Biochemist: The binder, an antibody Fv, covers a mostly helical surface of immunity protein 30 from a Micromonospora pisi polymorphic toxin system.

The target: MVITSFRHIVTRVGEALEAQFPGVNYEEIEPDLRSLVAVVTGHPRHTADFEEEFISLLQSDNPGKTEILQYSMHLLRWPSVRAATENLLLVSDDPRAARTFERILEAFEPDWEDRDLFADFRS

The starting Fv: VH: QVQLVQSGGGVVQPRRSLRLSCAASGFTSSKSATHWVRQAPGKGLEWVAVIFNSGSKKYYADSVKGRFTVSRDNSKNTLYLQMNSLRAEDTSVYYCARYDVDISVPRAKVTASMTWGQGTLVTVSS VL: QPVLTQPPSASGSPGQRVTISCSGSSSNIGRLIVNWYQQLPGTAPKLLIYSHSNRPSGVPDRFSGSKSGTSASLAISGLQSEDEAVYYCAAFGYSLYYSLVFGGGTKLTVL

A model of the two together, with the target as the first chain:
């Protein structure tokens, strides 16, 4: 049930980003990103299931993958998701995928280049 | 099981060339990158180069850039280090080392492993 | 390229705990992926710890790794005579500039 809610939000963010011309305003998807993190933090007994979902998302073609993982991991900072992203980067021979993993890893730091794209993280 | 078998070392004069080989067997994963690492006698480990599984993405240490080239022959499952314009400071044991990543679907667990070849001595002396 | 600094040596008696440090030249180790390698005398190195704190299959749980912002540490508890080796930290860059940098190594002596 909670995993179905998680996946529904992930799909909705991906659809919103795919429907927009490049340059989508991150503030349009931030309510869904907040809801996703609220689902995760509200159900700590399912943390292993959510870890699995985030790691599956890393390997998917979802158009919202970067934004979902940046927003979520900036708040959650889960070592398991960080390690997955790091190791995928270390063996990635696709430059586009490698750049995506780099951008996701940047969000684990307190400050990073894309931070101000998210209204919730602006100082 | 999984292994890397190296060959091609030896004694060579400065400014000459050598090609090292690293033959892979038993590997099933395509999520990998293979490194060349060298160790001068009595010294520490020094990274030399990496080639990714596709063979198109390659990086080199500054100390060897322009002189060394990594490549792979997919038909032989073998990686090569071509070393040109050799210098005395290139004298080392050369290792190939393959980093493999596996992501287990049921738990989405990420595991990594690194398989090392046995090492090949290259001596550059007049 | 970061420079990774390790103490050149460490020692301990059987059964004790030893910690080996690894620090970056500019406090940038926090953005790097840190692995640890063991090299027994006369052998190729072997991966001991990956991604800061994870053990590959076959590595005993008395080996542990950690990272805090600017440094990484390898801890060996229950020290045994066969732990006498050189230990290297190494960092992977996730930039296109390099893939792997080694520390200078720490020679562990078991007394």
């Amino acid at each position: 049930m909670v995993i179905t809610s998680f996946r529904h939000i992930v799909t909705r963010v991906g659809e919103a980003l795919e429907a927009q011309f490049p340059g989508v305003n991150y503030e349009e998807i931030e309510p869904d990103l907040r809801s996703l993190v609220a689902v995760v933090t509200g159900h700590p007994r399912h943390t292993a299931d959510f870890e699995e979902e985030f790691i599956s998302l890393l390997q998917s073609d979802n158009p919202g993958k970067t934004e979902i993982l940046q927003y979520s991991m900036h708040l959650l900072r889960w070592p398991s998701v960080r390690a997955a992203t790091e190791n995928l980067l270390l063996v990635s021979d696709d430059p586009r995928a490698a750049r995506t993993f780099e951008r996701i890893l940047e969000a684990f730091e307190p400050d990073w280049e894309d931070r101000d794209l998210f209204a919730d993280f602006r100082s | 099981q999984v292994q890397l078998v190296q060959s091609g070392g030896g004694v060579v004069q400065p400014r000459r060339s050598l090609r090292l080989s690293c033959a892979a067997s038993g590997f099933t994963s395509s999520k990998s990158a293979t490194h060349w690492v060298r160790q001068a006698p009595g010294k520490g480990l020094e990274w030399v180069a990496v080639i990714f599984n596709s063979g198109s993405k390659k990086y080199y240490a500054d100390s060897v850039k322009g002189r060394f080239t990594v490549s792979r022959d997919n038909s032989k499952n073998t990686l090569y280090l071509q070393m040109n314009s050799l210098r005395a400071e290139d004298t080392s044991v050369y290792y190939c080392a393959r980093y493999d990543v596996d992501i287990s679907v049921p738990r989405a667990k990420v595991t990594a492993s690194m398989t090392w070849g046995q090492g090949t001595l290259v001596t550059v002396s007049s | 390229q970061p420079v990774l600094t390790q103490p050149p040596s460490a020692s301990g008696s059987p059964g004790q705990r030893v910690t080996i440090s690894c620090s970056g030249s500019s406090s940038n180790i926090g953005r790097l992926i840190v692995n640890w390698y063991q090299q027994l005398p006369g052998t190729a190195p072997k991966l001991l710890i990956y991604s800061h704190s994870n053990r590959p299959s076959g590595v005993p749980d008395r080996f542990s790794g950690s990272k805090s912002g600017t440094s990484a540490s390898l801890a060996i508890s229950g020290l045994q005579s066969e732990d006498e080796a050189v230990y290297y930290c190494a960092a992977f860059g996730y930039s296109l500039y390099y893939s792997l940098v080694f520390g200078g190594g720490t020679k562990l002596t078991v007394l």

Structural biologist: Numbering is sequential along each chain, so VH and VL positions follow no antibody scheme. Nothing is measured in the lab: every structure and effect comes from computation.

Biochemist: In the first round, is VL p.Tyr94Arg worth synthesizing for tighter binding?

Structural biologist: No, it is predicted to bind far worse. This CDR-L3 tyrosine has no stable target contact, and the arginine variant cannot be placed reliably, so contacts offer no explanation.

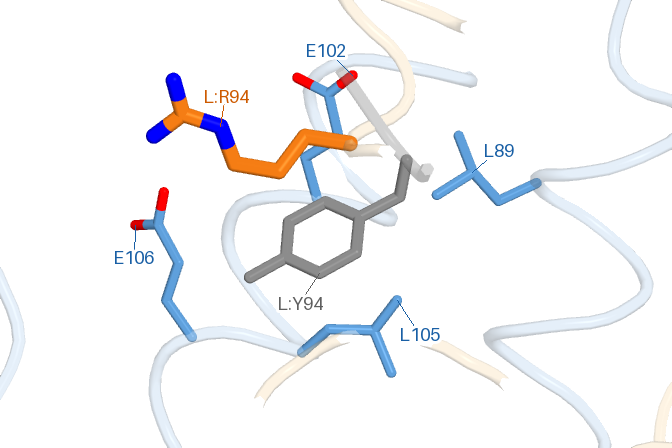
VL p.Tyr94Arg overlaid on the earlier pose near target Leu89, Glu102, Leu105 and Glu106, with the old side chain gray, the new orange and target residues blue. Only one of the repeated predictions is pictured each time, with dashes for its possible hydrogen bonds; the text follows the consensus of the predictions, so the two can differ.

Biochemist: Is VH p.Ser32Phe, in CDR-H1, worse than the incumbent?

Structural biologist: Yes, far worse in the prediction. The serine makes no lasting contact, and phenylalanine leaves the docking uncertain. A bulky, rigid ring may fit poorly here.

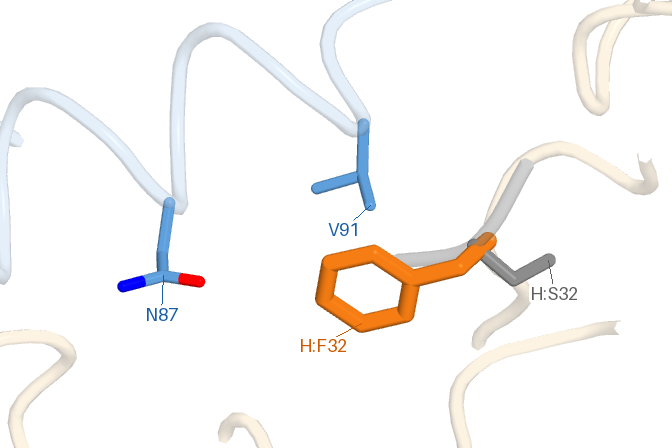
VH p.Ser32Phe overlaid on the earlier pose near target Asn87 and Val91.

Biochemist: How does VH p.Val101Met compare?

Structural biologist: Predicted binding is much weaker. This CDR-H3 valine has no consistent partner, and the longer, flexible methionine yields no trustworthy complex to interpret.

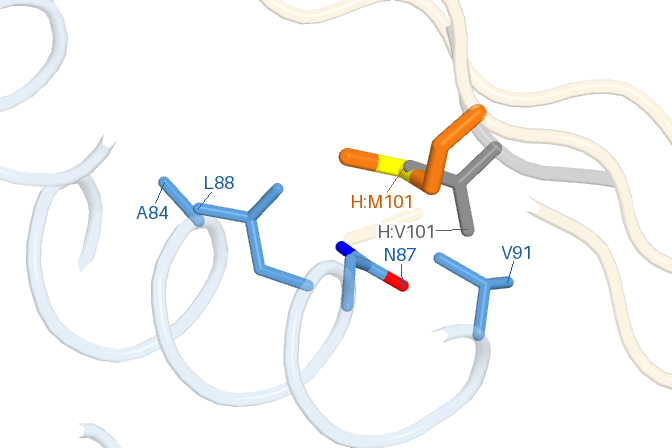
VH p.Val101Met near target Ala84, Asn87, Leu88 and Val91.

Biochemist: Is VH p.Val110Pro worth making?

Structural biologist: No, it is predicted to bind worse. Unlike the unengaged CDR-H3 valine, proline rests against target Ser80 and Ala84. The binder shifts, and VL Ser51 hydrogen-bonds to target Glu86. Those gains don't explain the decline, though proline may constrain the loop unfavorably.

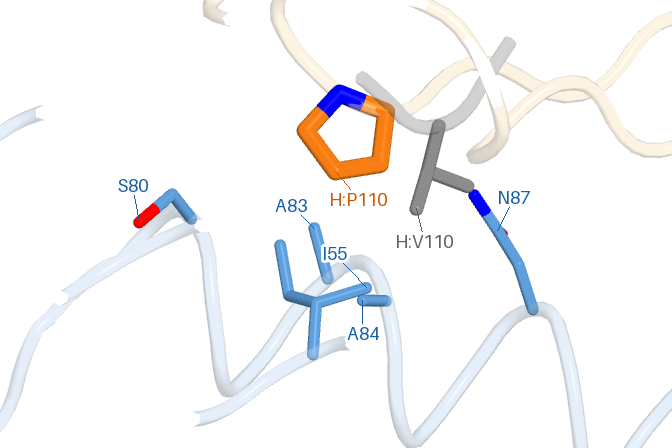
VH p.Val110Pro near target Ile55, Ser80, Ala83, Ala84 and Asn87.

Biochemist: Does VH p.Lys31Asp fall behind the incumbent?

Structural biologist: Yes, far behind, as modelled. The CDR-H1 lysine has no steady contact, and the variant has no dependable pose. Negative charge might suit this acidic target poorly, but that is inference.

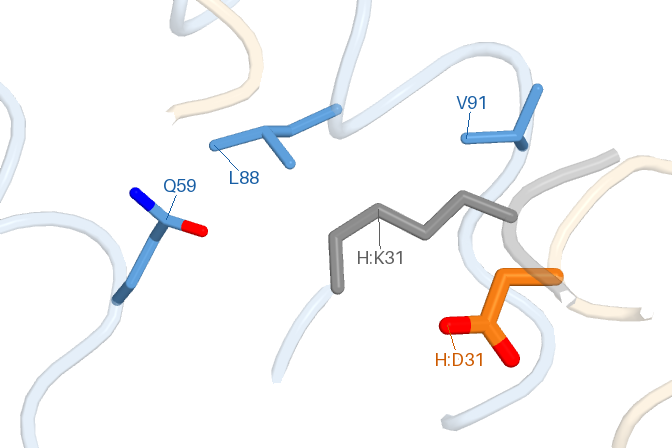
VH p.Lys31Asp overlaid on the earlier pose near target Gln59, Leu88 and Val91.

Biochemist: Where does VH p.Tyr99Leu leave us?

Structural biologist: With much poorer predicted binding. Leucine removes an aromatic ring and hydroxyl from CDR-H3. The tyrosine has no settled contact in this design and the variant's placement is unreliable, so the cause is unclear.

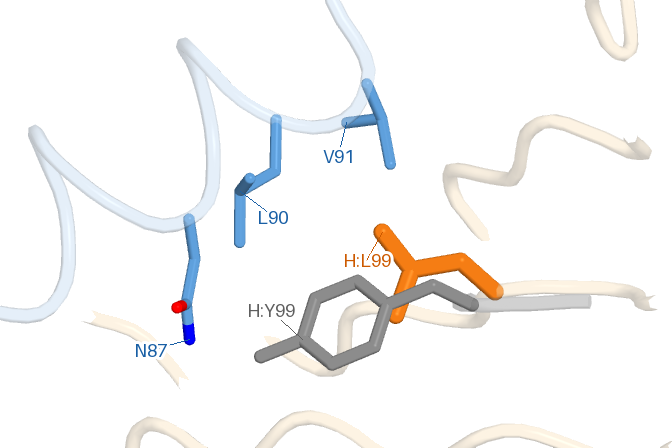
VH p.Tyr99Leu near target Asn87, Leu90 and Val91.

Biochemist: Would VL p.Asn54Phe merit synthesis?

Structural biologist: Yes, it is expected to bind better and becomes the incumbent. The CDR-L2 asparagine holds nothing consistently, whereas phenylalanine lies against target Pro79, Ser80 and Ala83, whose small side chains leave room for a ring. The pose shifts: VH Asn53 gains a backbone hydrogen bond to target Asp93, and VH Arg107 a salt bridge with target Glu52. The ring plausibly anchors the wider interface.

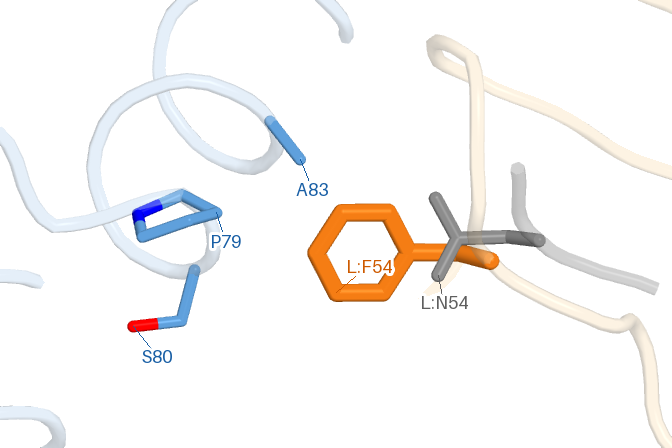
VL p.Asn54Phe beside target Pro79, Ser80 and Ala83.

Biochemist: Is VH p.Tyr99His worse than this incumbent?

Structural biologist: Yes, by the prediction. Tyr99 now hydrogen-bonds to target Asn87 and leans on Asn87 and Leu90. Histidine keeps the bond but packs against target Leu90 and Val91. Some packing appears elsewhere, while VH Asn53 loses its bond to target Asp93. With leucine also losing, tyrosine's large ring and polar tip seem to suit this spot.

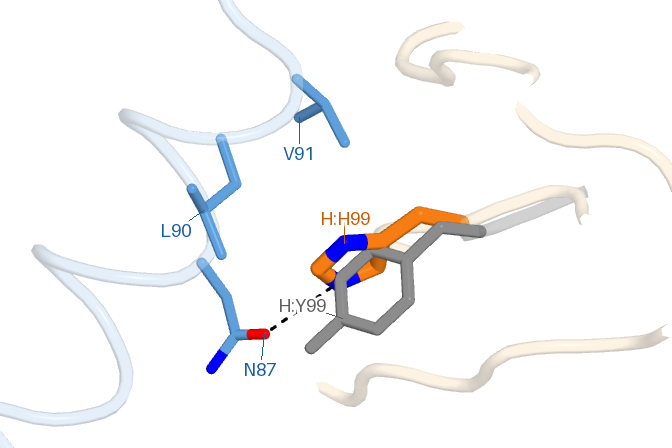
VH p.Tyr99His near target Asn87, Leu90 and Val91.

Biochemist: How does the binder fare after VH p.Ile103Arg?

Structural biologist: Its computed binding is far worse. The CDR-H3 isoleucine sits against target Gln59. Arginine appears in a different pose, hydrogen-bonding to the backbone of target Leu17 and Pro63. A long, charged side chain may be incompatible with the previous arrangement.

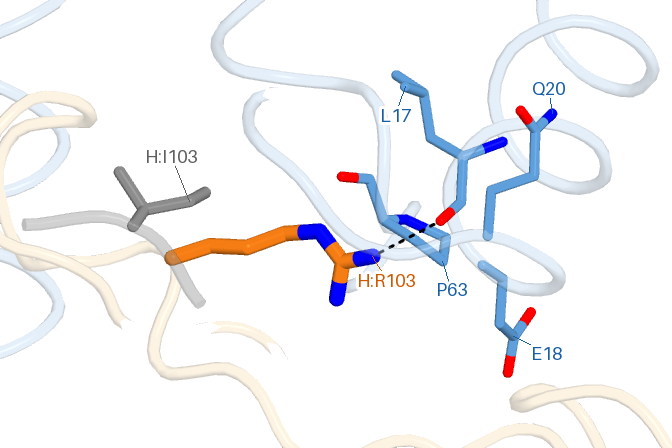
VH p.Ile103Arg near target Leu17, Glu18, Gln20 and Pro63, with the old binder overlaid on the new pose.

Biochemist: Is VH p.Ala112Gln one to synthesize?

Structural biologist: No, it is expected to bind far worse. The CDR-H3 alanine just grazes target Asn87, and glutamine finds no stable partner. The binder shifts, VH Tyr99 loses its hold on target Asn87 and Leu90, and VH Arg107 its packing against target Glu52. Space here is probably tight.

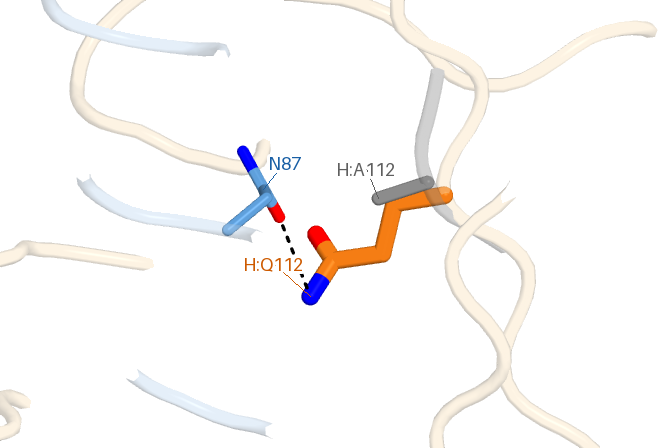
VH p.Ala112Gln near target Asn87.

Biochemist: Are VH p.Phe52Leu, VH p.Ile103Val and VL p.Phe92Gln together worse than the incumbent?

Structural biologist: Yes, far worse in the model. Beforehand, VH Phe52 in CDR-H2 covers target Leu90, Val91 and Ser92, VH Ile103 meets target Gln59, and VL Phe92 in CDR-L3 touches target Leu90. Afterwards, no credible pose emerges. Lost hydrophobic surface could be responsible, but no single mutation can be blamed.

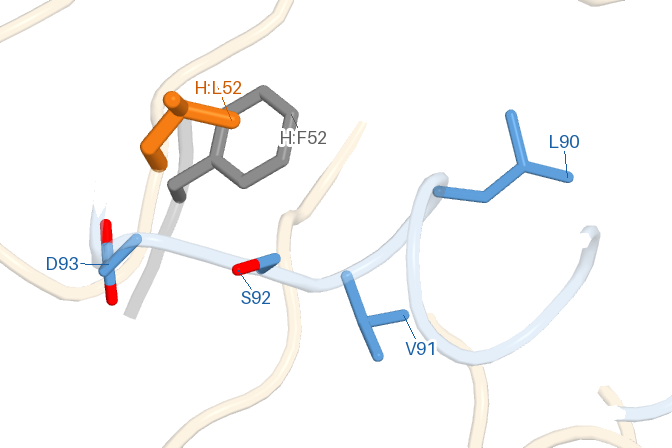
VH p.Phe52Leu overlaid on the earlier pose near target Leu90, Val91, Ser92 and Asp93.

Biochemist: How does VH p.Ala108Pro compare?

Structural biologist: It is predicted to bind better and is carried forward. Alanine contacts target Ser56, whereas proline nestles against Glu52 and Ile55 on the same helix. Its ring adds nonpolar surface and may stiffen CDR-H3 beside VH Arg107.

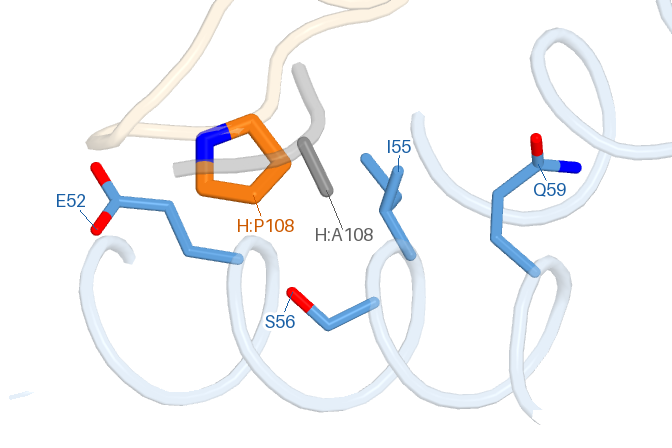
VH p.Ala108Pro near target Glu52, Ile55, Ser56 and Gln59.

Biochemist: Is VL p.Tyr94Arg worth making on this background?

Structural biologist: Probably not; predicted binding is about unchanged, so the incumbent stays. Tyrosine brushes target Leu89 and Glu102. Arginine lies against target Leu105 but approaches the positive Arg82, so packing and repulsion may cancel. Given the first round, a mutation's effect evidently depends on its background.

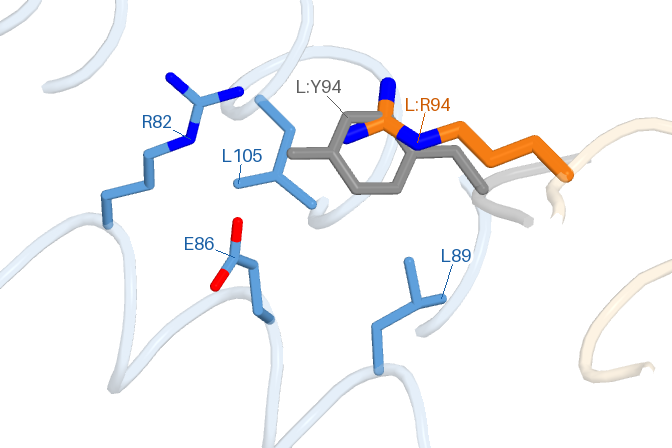
VL p.Tyr94Arg near target Arg82, Glu86, Leu89 and Leu105.

Biochemist: Is the combination of VH p.Ala33Val, VH p.Asp100Thr and VL p.Phe92His worse than the incumbent?

Structural biologist: No, it is predicted to be better, and all three are kept. VH Val33, in CDR-H1, retains alanine's contact with target Val91, and VL His92 retains phenylalanine's with target Leu90. Neither residue at VH 100 engages the target steadily, and VH Pro108 loses touch with target Ile55. Snugger packing or less negative charge might help, but the contacts don't explain the gain or apportion credit.

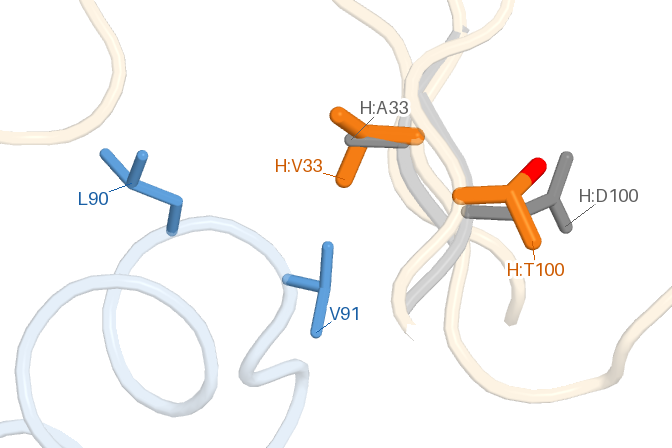
VH p.Ala33Val and p.Asp100Thr near target Leu90 and Val91.

Biochemist: What follows from VH p.Ser32Met?

Structural biologist: Comparable predicted binding, so it is not adopted. Both residues only skim target Val91. Flexible methionine may be easier to accommodate than the earlier phenylalanine, although the background differs too.

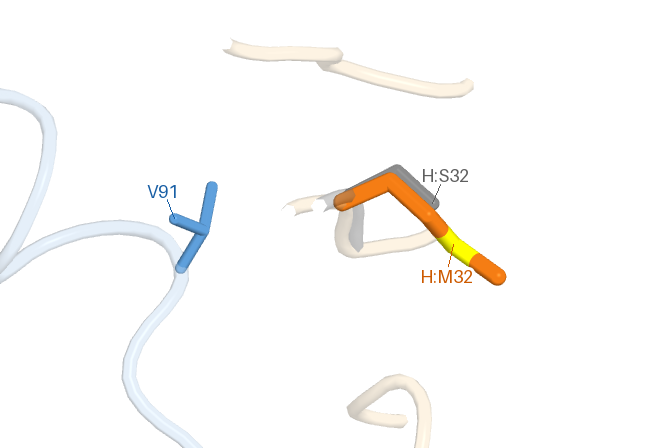
VH p.Ser32Met near target Val91.

Biochemist: Would you synthesize VL p.Gly30Ser?

Structural biologist: Probably not; modelled binding looks the same, and glycine stays. This CDR-L1 position keeps its backbone hydrogen bond to target Arg82, and serine adds a bond to target Glu109, perhaps merely replacing one to water.

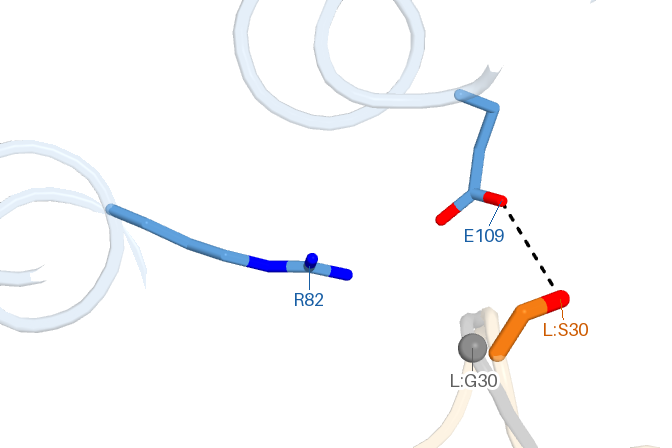
VL p.Gly30Ser near target Arg82 and Glu109.

Biochemist: Which design is best overall?

Structural biologist: The one carrying VH p.Ala33Val, p.Asp100Thr and p.Ala108Pro with VL p.Asn54Phe and p.Phe92His. It is predicted to bind far better than the start, with a confidently modelled interface.

Its sequence: VH: QVQLVQSGGGVVQPRRSLRLSCAASGFTSSKSVTHWVRQAPGKGLEWVAVIFNSGSKKYYADSVKGRFTVSRDNSKNTLYLQMNSLRAEDTSVYYCARYTVDISVPRPKVTASMTWGQGTLVTVSS VL: QPVLTQPPSASGSPGQRVTISCSGSSSNIGRLIVNWYQQLPGTAPKLLIYSHSFRPSGVPDRFSGSKSGTSASLAISGLQSEDEAVYYCAAHGYSLYYSLVFGGGTKLTVL

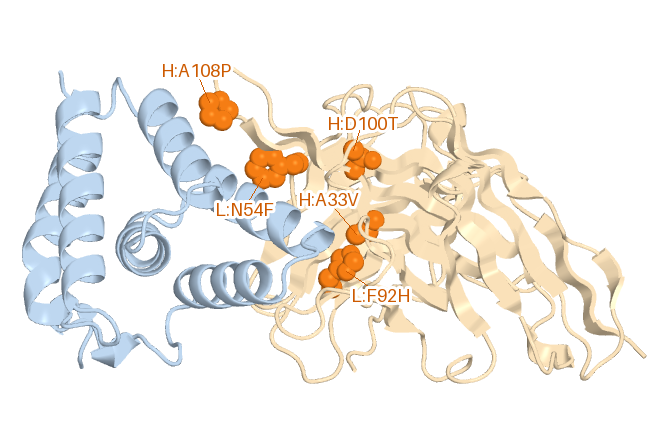
The final complex, with the target pale blue, the binder pale orange and side chains that differ from the start as orange spheres.

Biochemist: What does this target want from a binder?

Structural biologist: The predictions favor an aromatic ring at VL 54 over target Pro79 and Ala83, and tyrosine at VH 99 bonding to target Asn87. The hydrophobic patch of target Leu89, Leu90 and Val91 is covered by nonpolar or ring-bearing residues: VH Val33, Phe52, Tyr99 and Val101, and VL Ile33, His92 and Tyr97.

Around it, the model pairs VH Arg107 with target Asp49 and Glu52, and VL Arg31 with target Glu106, while VH Asn53 and Ser54 hydrogen-bond to target Asp93. It prefers proline at VH 108, isoleucine at VH 103 and a small residue at VH 112.

The predictions argue against arginine at VH 103, glutamine at VH 112, replacing VH Tyr99, and trimming several hydrophobic contacts at once. VH Asp31, Phe32, Met101 and Pro110 also fare poorly, though only the starting background speaks to them.